# Fitting a minibinder to plant POP5

A tyrosine sits among leucines, isoleucines and a valine on a helix near the C-terminus of the target, ribonuclease P/MRP protein subunit POP5 from flowering plants. The starting design, a 73-residue minibinder with three helices, lies against this helix and the neighbouring strands.

Target sequence: MVFKNRYMVMEVFMNPNREQASGDSIIITQFNISNAIKDSIMVNFGECGLAASLGSFQVKYVNPITNVCIIRASREEHEKVWASITMVRSIGNFPVVFNLLDLSGTYKSNEIVTLVQEIYRLLKPPH

Starting binder sequence: SDEEMRELVRAIVSGKLSDPREGARAFLRLLLKYLKRLEEENGGKMSDEEAIQELRRFSRRFIDRYRAKRAAQ

The predicted pose of the binder on its target:
């Protein structure tokens, strides 16, 4: 039953809108992405909103090279989770913006990630 | 569309889009645009397996064009 969950394919854009004194970028991980989103859910929807989302919320995949990640939420909670993701201002102290690339079922999301990785490898200079 | 794919390949091969990460992101945006068109054409009833096969075909076309254009440069 692919309709019970929603998979959000997100691009994390490291925006230099403020000048960085040191450390030009952050390496995204499942941990820091998950924490930033949970904090945003808490701020925007309170403890009840976070609790309702936690049962289904999971960062399924993070690619720190392309800054693409896949976030799962239930069909019922995905709109709140998506809204909260768009309101994330930073990960750690690094300003970021999340952009929704796709909202789909499990099979399509995994294949999209695989194909993008293949293209990235194709485009790297040969060694 | 096929013209958008050609334009992206040209930009990458010419060096206007030289960062592999930016190239991969541009490819992703084009791939998702293609998937959206397919879903619209199929009235929103395309199976996941059919969608996966079409995504693979799109990626193959991109790879083939890139390699052909690269070889001509």
């Amino acid at each position: 039953m692919v309709f019970k969950n929603r998979y959000m394919v997100m691009e994390v854009f490291m925006n230099p809108n403020r000048e960085q004194a040191s450390g030009d970028s952050i390496i995204i991980t499942q941990f820091n992405i998950s924490n930033a989103i949970k904090d945003s859910i808490m701020v925007n929807f309170g403890e009840c909103g976070l609790a309702a989302s936690l049962g289904s919320f999971q960062v399924k995949y993070v690619n720190p090279i392309t800054n693409v990640c896949i976030i799962r939420a239930s069909r019922e909670e995905h709109e709140k989770v998506w809204a909260s993701i768009t309101m994330v201002r930073s990960i750690g102290n690094f300003p970021v913006v999340f952009n929704l690339l796709d909202l789909s079922g499990t099979y399509k999301s995994n294949e999209i990630v695989t194909l993008v990785q293949e293209i990235y490898r194709l485009l790297k200079p040969p060694h | 569309s096929d013209e958008e794919m050609r334009e992206l390949v040209r930009a990458i091969v010419s060096g206007k889009l030289s960062d592999p990460r930016e190239g991969a992101r541009a490819f992703l945006r084009l791939l998702l645009k293609y998937l959206k068109r397919l879903e619209e054409e199929n009235g929103g009833k395309m199976s996941d397996e059919e969608a996966i096969q079409e995504l693979r075909r799109f990626s193959r076309r991109f790879i083939d064009r890139y390699r052909a254009k690269r070889a001509a440069q």

However plausible they look, all structures and binding effects here are computed, not measured. Each variant carries mutations in the parent sequence, meaning the best binder so far.

## Variant 1

In the binder, Arg21 rests against target Ile65 and Tyr120, Leu31 against Ile112, and Leu32 against Leu101, Asp102 and Ile112, while Ala51 grazes Lys108. Does Arg21Gln + Leu31Phe + Leu32Pro + Ala51Glu compromise recognition of the target?

Result: Yes, predicted recognition is severely compromised, and the parent sequence stays. No reliable binding pose emerges. Proline probably disrupts binder helix 2, though its effect is not isolated.

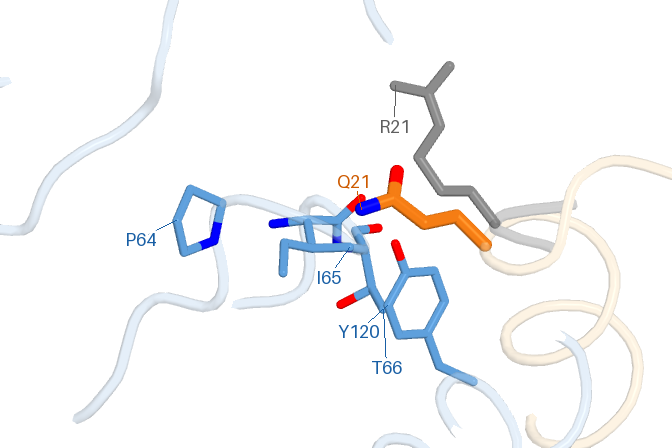
Arg21Gln laid onto the parent's pose, with the old side chain gray, the new one orange, and target Pro64, Ile65, Thr66 and Tyr120 blue. Throughout, dashed lines are the polar contacts of just the one model drawn; the text goes by what most predictions agree on, which may be fewer bonds.

## Variant 2

Ile63, in binder helix 3, touches target Ile119 and Leu122. How does the Ile63Met variant bind compared with the parent sequence?

Result: It is predicted to bind about as well, and is not adopted. Methionine reaches the same residues, suggesting that this hydrophobic patch accepts a flexible side chain as readily as a branched one.

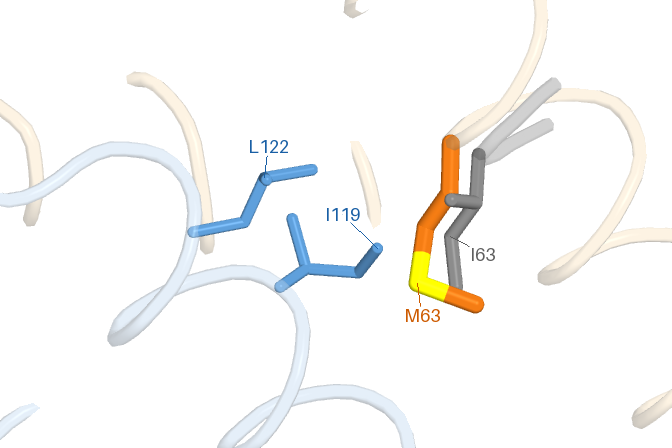
Ile63Met beside target Ile119 and Leu122.

## Variant 3

Arg21, in binder helix 2, lies against target Ile65 and Tyr120. Which binds more strongly, Arg21Phe or the parent sequence?

Result: Neither; they look equivalent in the prediction, so the parent stays. Phenylalanine keeps both partners, which suggests that this contact does not depend on charge. Nearby, binder Arg25 loses its packing with target Glu11 and its hydrogen bond to the Thr66 backbone.

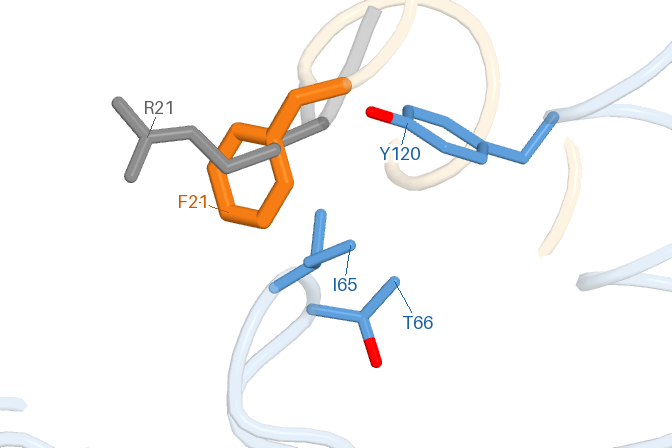
Arg21Phe with target Ile65, Thr66 and Tyr120.

## Variant 4

Binder Ile12, in helix 1, touches target Leu123. The binder's Phe27 meets target Val116 and Ile119, its Leu32 meets Leu101, Asp102 and Ile112, and its Tyr66 meets Leu122 and Leu123. Should Ile12Val + Phe27Val + Leu32Val + Tyr66Leu be avoided?

Result: Yes, predicted binding drops sharply, and the set is discarded. The binder can no longer be placed with confidence. Every replacement is smaller, so the combined loss of hydrophobic bulk may be responsible.

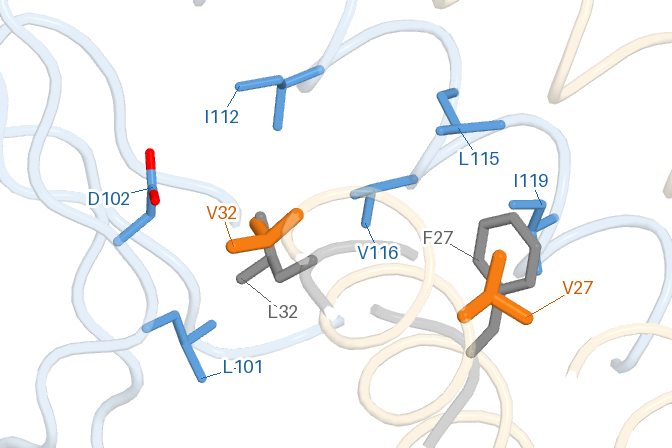
Leu32Val and Phe27Val with target Leu101, Asp102, Ile112, Leu115, Val116 and Ile119.

## Variant 5

Binder Arg21 and Ala24 both touch target Tyr120, with Arg21 also reaching Ile65. The binder's Arg29 forms a salt bridge with target Glu11, and its Tyr66 covers Leu122 and Leu123. What is the verdict on Arg21Thr + Ala24Phe + Arg29His + Tyr66Val?

Result: Strongly detrimental in the prediction, with no dependable pose; the parent sequence stays. Phenylalanine may crowd Tyr120, and the mostly uncharged histidine is a poor partner for Glu11, but the causes cannot be separated.

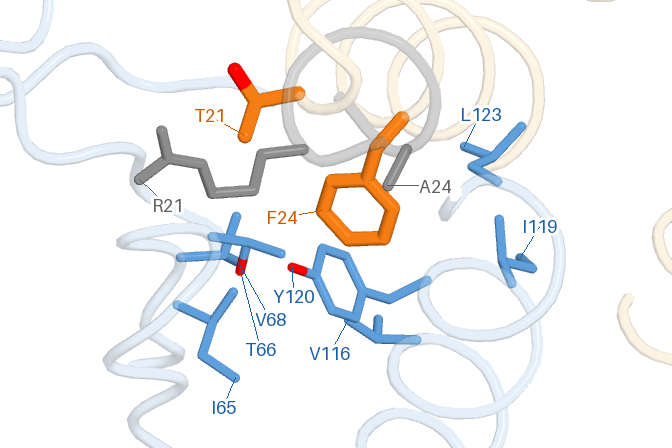
Ala24Phe and Arg21Thr near target Ile65, Thr66, Val116 and Tyr120.

## Variant 6

Gly23, in binder helix 2, only brushes target Leu123. Does Gly23Trp compromise recognition?

Result: Yes, computed recognition is far poorer, and the mutation is dropped. No convincing complex forms. Since this is the only change, the likely explanation is that the indole ring finds no room, either against the target or within the binder's fold.

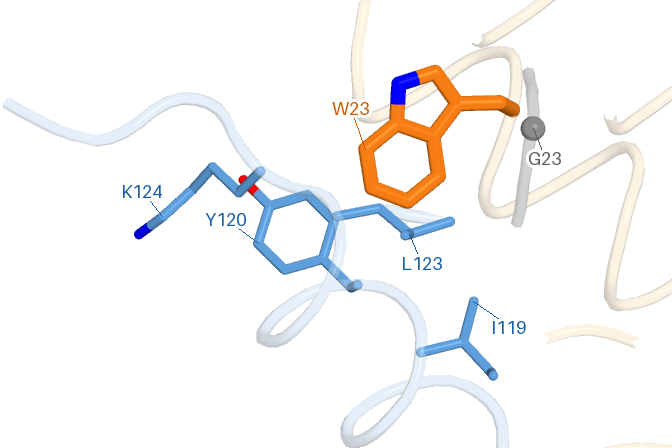
Gly23Trp near target Ile119, Tyr120, Leu123 and Lys124.

## Variant 7

Along binder helix 2, Ala24 touches target Tyr120, Arg25 bonds with Glu11 and the Thr66 backbone, Leu32 meets Leu101, Asp102 and Ile112, and Glu39 pairs with Lys108. How does Ala24Phe + Arg25Tyr + Leu32Trp + Glu39Tyr bind compared with the parent sequence?

Result: It is predicted to bind much more weakly and is set aside. Its placement is too uncertain to read contacts from. Lining this face with aromatic rings plausibly overfills the interface while removing salt bridges.

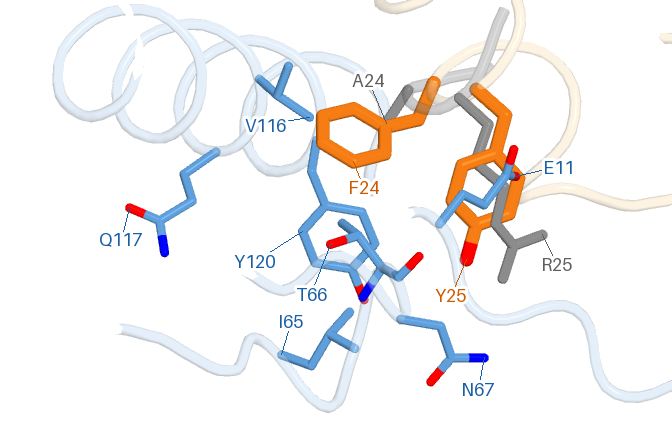
Ala24Phe and Arg25Tyr laid onto the parent's pose, near target Glu11, Ile65, Thr66 and Tyr120.

## Variant 8

Ile52, in binder helix 3, leans on target Glu111. Which binds more strongly, Ile52Thr or the parent sequence?

Result: Neither has a predicted advantage, and the parent is kept. Threonine still touches Glu111, and binder Leu28 gains contact with target Val68. A position facing a charged residue apparently has little need for a large hydrophobic group.

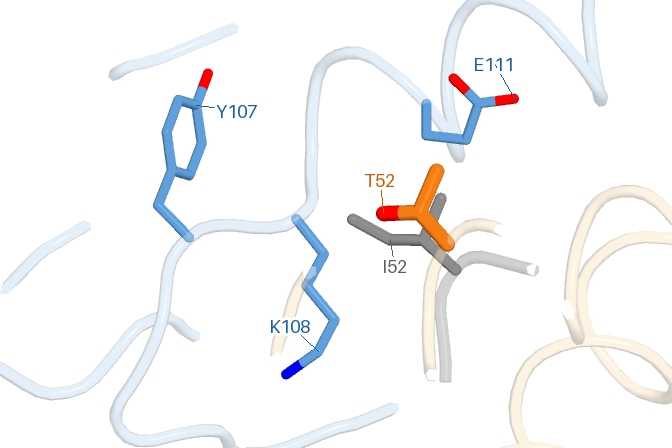
Ile52Thr with target Tyr107, Lys108 and Glu111.

## Variant 9

Phe62, in binder helix 3, sits against target Ile119. Should Phe62Val be avoided?

Result: Yes, predicted binding drops, so phenylalanine stays. Valine scarcely reaches Ile119. Binder Leu55 also loses target Ile112, and binder Arg25 loses its Glu11 packing and Thr66 hydrogen bond. The ring probably spans a gap that valine cannot, helping to seat the whole binder.

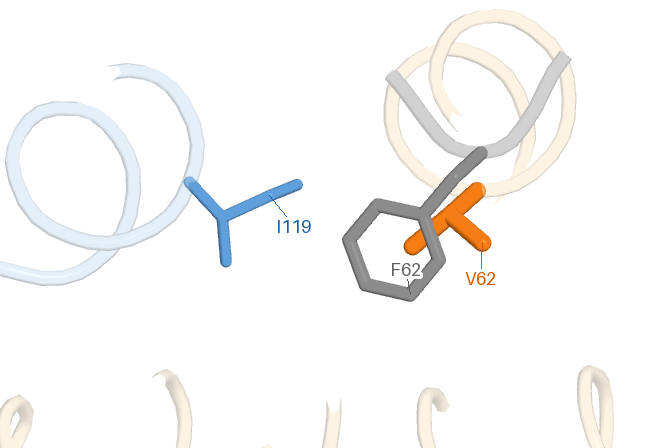
Phe62Val beside target Ile119.

## Variant 10

Leu28, in binder helix 2, contacts target Leu101 on a strand and Val116 on the helix. What is the verdict on Leu28Ala?

Result: Neutral as modelled, leaving the parent sequence unchanged. Alanine keeps Val116 but loses Leu101, while binder Arg25 gains packing against target Thr66. Leucine's bulk seems dispensable here.

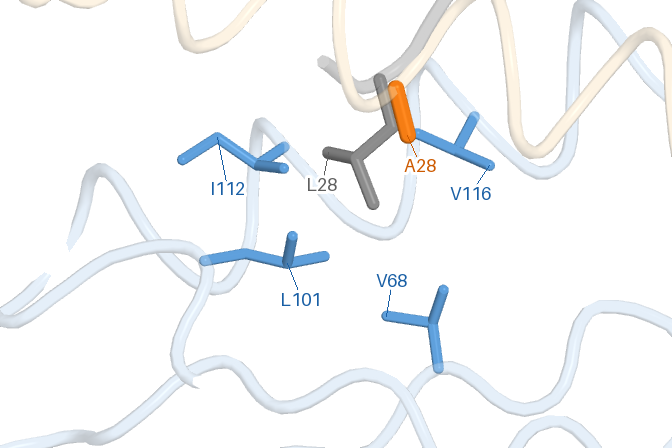
Leu28Ala among target Val68, Leu101, Ile112 and Val116.

## Variant 11

Glu39, in binder helix 2, forms a salt bridge with target Lys108. Does Glu39Lys compromise recognition?

Result: No, predicted recognition is essentially unaffected, and the parent sequence stays. The new lysine sits near the similarly charged Lys108, and binder Leu28 picks up target Val68. The bridge may contribute little, perhaps because water screens these charges.

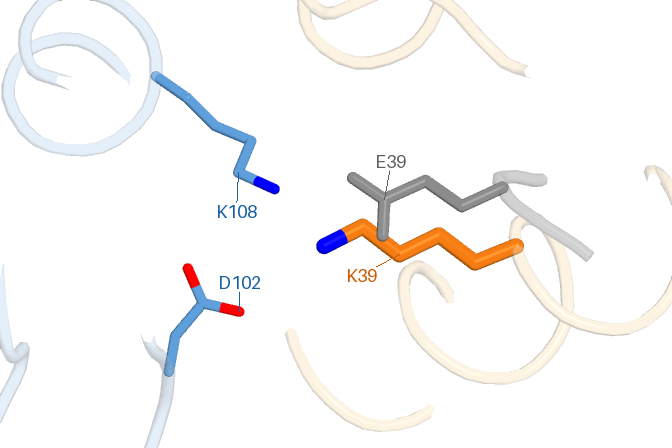
Glu39Lys with target Asp102 and Lys108.

## Variant 12

The binder's Phe27 contacts target Val116 and Ile119, and its Tyr66 contacts Leu122 and Leu123. Binder Asp48 and Ala51 skim target Lys108, with Asp48 also grazing Tyr107. How does Phe27Tyr + Asp48Gly + Ala51Phe + Tyr66Glu bind compared with the parent sequence?

Result: It is expected to bind far more weakly and is rejected. No trustworthy pose is found. Placing a hydroxyl and a carboxylate against hydrophobic residues could be costly, and glycine may loosen helix 3, but no single mutation can be blamed.

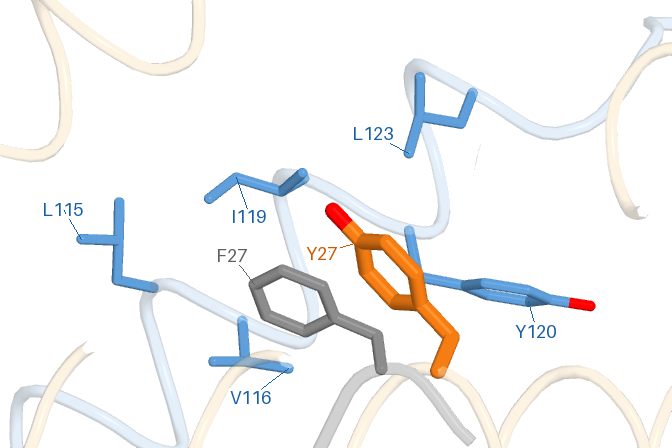
Phe27Tyr near target Leu115, Val116, Ile119, Tyr120 and Leu123.

## Variant 13

Binder Ile52 rests on target Glu111. Which binds more strongly, Ile52Ala or the parent sequence?

Result: Neither; their computed binding is similar, so the parent remains. Alanine touches target Tyr107 as well as Glu111. The binder's Leu28 gains target Val68, its Asp48 hydrogen-bonds to the Gly105 backbone, and its Glu39 approaches the likewise negative Asp102. Binder Arg25 lets go of target Glu11 and Thr66, salt bridge included. These gains and losses may roughly cancel.

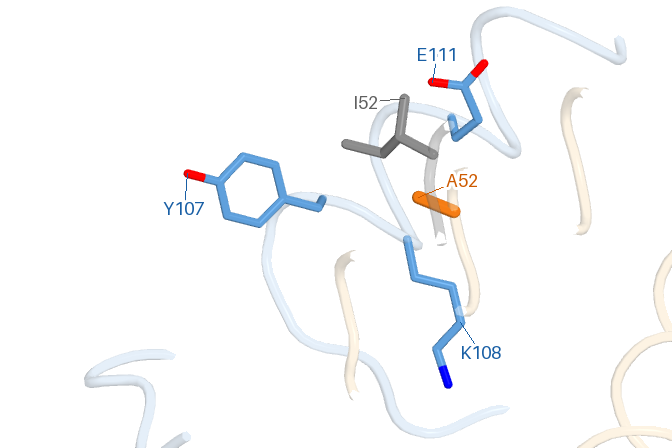
Ile52Ala with target Tyr107, Lys108 and Glu111.

## Variant 14

The binder's Leu28 touches target Leu101 and Val116, its Leu32 touches Leu101, Asp102 and Ile112, and its Leu55, in helix 3, touches Ile112. Binder Arg70 has no lasting target contact. Should Leu28Ala + Leu32Val + Leu55Met + Arg70Lys be avoided?

Result: No, it boosts predicted binding and becomes the parent sequence. Ala28 and Val32 keep only Leu101, Met55 lies against target Lys108 and Glu111, and Lys70 still has no steady partner. Binder Ala24 gains target Ile119 and binder Arg25 gains Val68, while binder Phe27 loses Val116.

Smaller side chains may let helix 2 settle differently against the target. Leu28Ala alone is neutral, and Leu32Val also occurs in the poorly performing variant 4, so the gain can be assigned only to the combination.

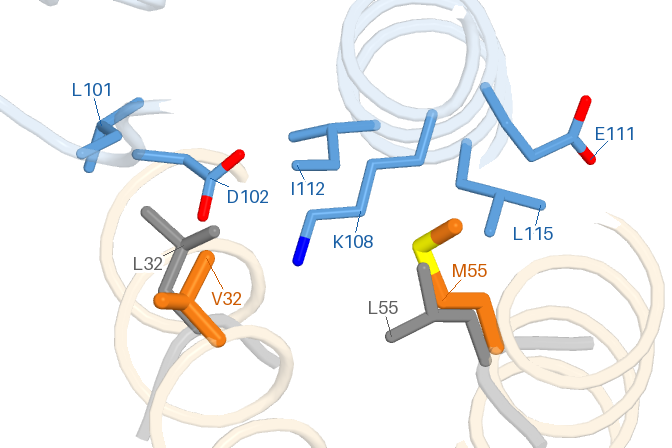
Leu32Val and Leu55Met with target Leu101, Asp102, Lys108, Glu111, Ile112 and Leu115.

## Variant 15

Binder Arg25 now pairs with target Glu11, touches Val68 and hydrogen-bonds to the Thr66 backbone. The binder's Glu39 grazes target Lys108, its Arg56 forms a salt bridge with Glu111, and its Ser59 meets Leu115. What is the verdict on Arg25Phe + Glu39Tyr + Arg56Tyr + Ser59Phe?

Result: Highly detrimental by prediction, so the parent sequence stands. The binder has no well-defined position. Removing the arginines that face target glutamates, while adding bulk against Leu115, probably spoils both charge pairing and fit.

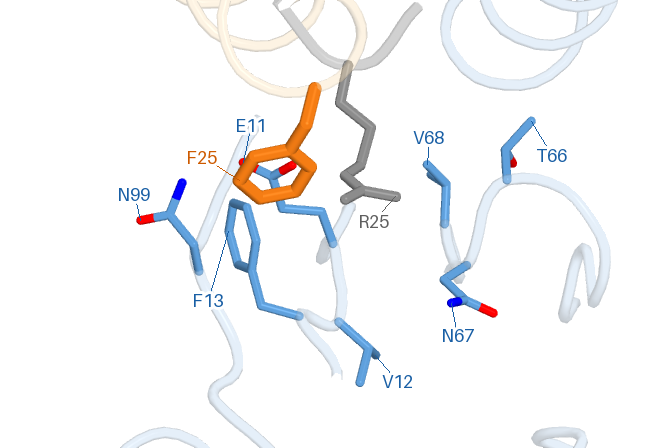
Arg25Phe laid onto the parent's pose, near target Glu11, Phe13, Thr66 and Val68.

## Variant 16

Ala51, in binder helix 3, makes no consistent target contact in the parent sequence. Does Ala51Thr compromise recognition?

Result: No, predicted recognition improves greatly, and the mutation is kept. Threonine rests against target Lys108, and binder Met55 extends its contacts to target Ile112 and Leu115. Binder Val32 loses target Leu101, and binder Asp48 loses a hydrogen bond to target Thr106. Thr51 lies one helical turn from Met55, so it may help guide the methionine onto the hydrophobic face while adding a contact of its own.

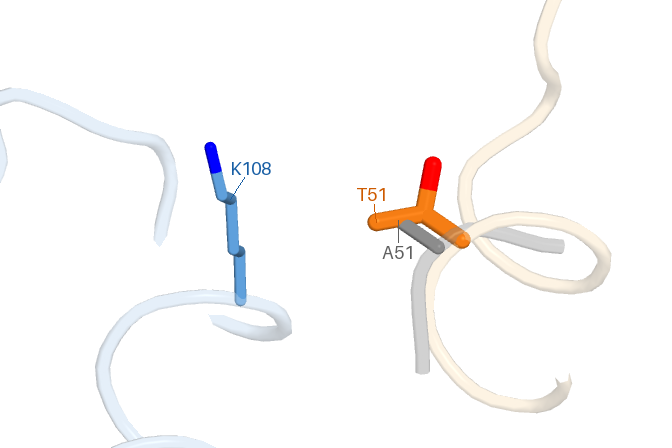
Ala51Thr beside target Lys108.

## What POP5 wants from a binder

The best design is variant 16, which carries Leu28Ala + Leu32Val + Ala51Thr + Leu55Met + Arg70Lys and is predicted to bind far better than the start.

Final binder sequence: SDEEMRELVRAIVSGKLSDPREGARAFARLLVKYLKRLEEENGGKMSDEETIQEMRRFSRRFIDRYRAKKAAQ

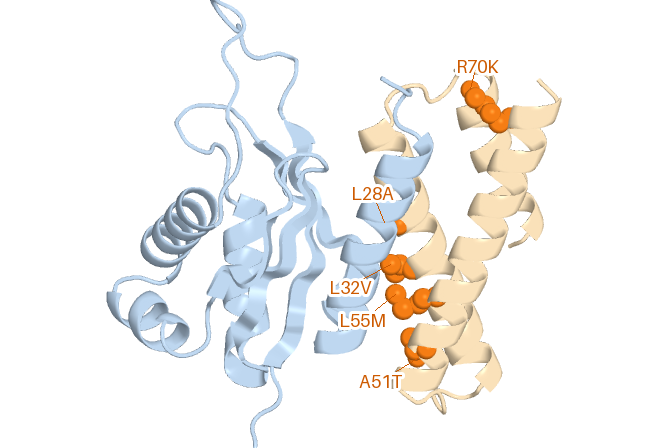
The whole final complex, with the target pale blue, the binder pale orange, and side chains that differ from the start as orange spheres.

The predictions favor hydrophobic cover along the target helix. Binder Phe27, Phe62 and Ile63 surround target Ile119, while binder Ile12, Pro20 and Tyr66 cover Leu123. Position 62 prefers phenylalanine to the shorter valine, whereas 63 also accepts methionine. Toward the helix's other end, the favored pairing is binder Thr51 against target Lys108 with a long, flexible Met55 beside it, in a design with small side chains at 28 and 32.

Binder Arg25 and Arg29 pair with target Glu11, and binder Arg56 with Glu111, though none is shown to be essential alone. Binder positions 21, 39 and 52 tolerate the single mutations tried.

The predictions argue against tryptophan in place of binder Gly23. Less certainly, because the evidence comes from combined mutations, they disfavor proline in helix 2, aromatic rings at 24, 25 or 59, and smaller or more polar replacements for Phe27 and Tyr66.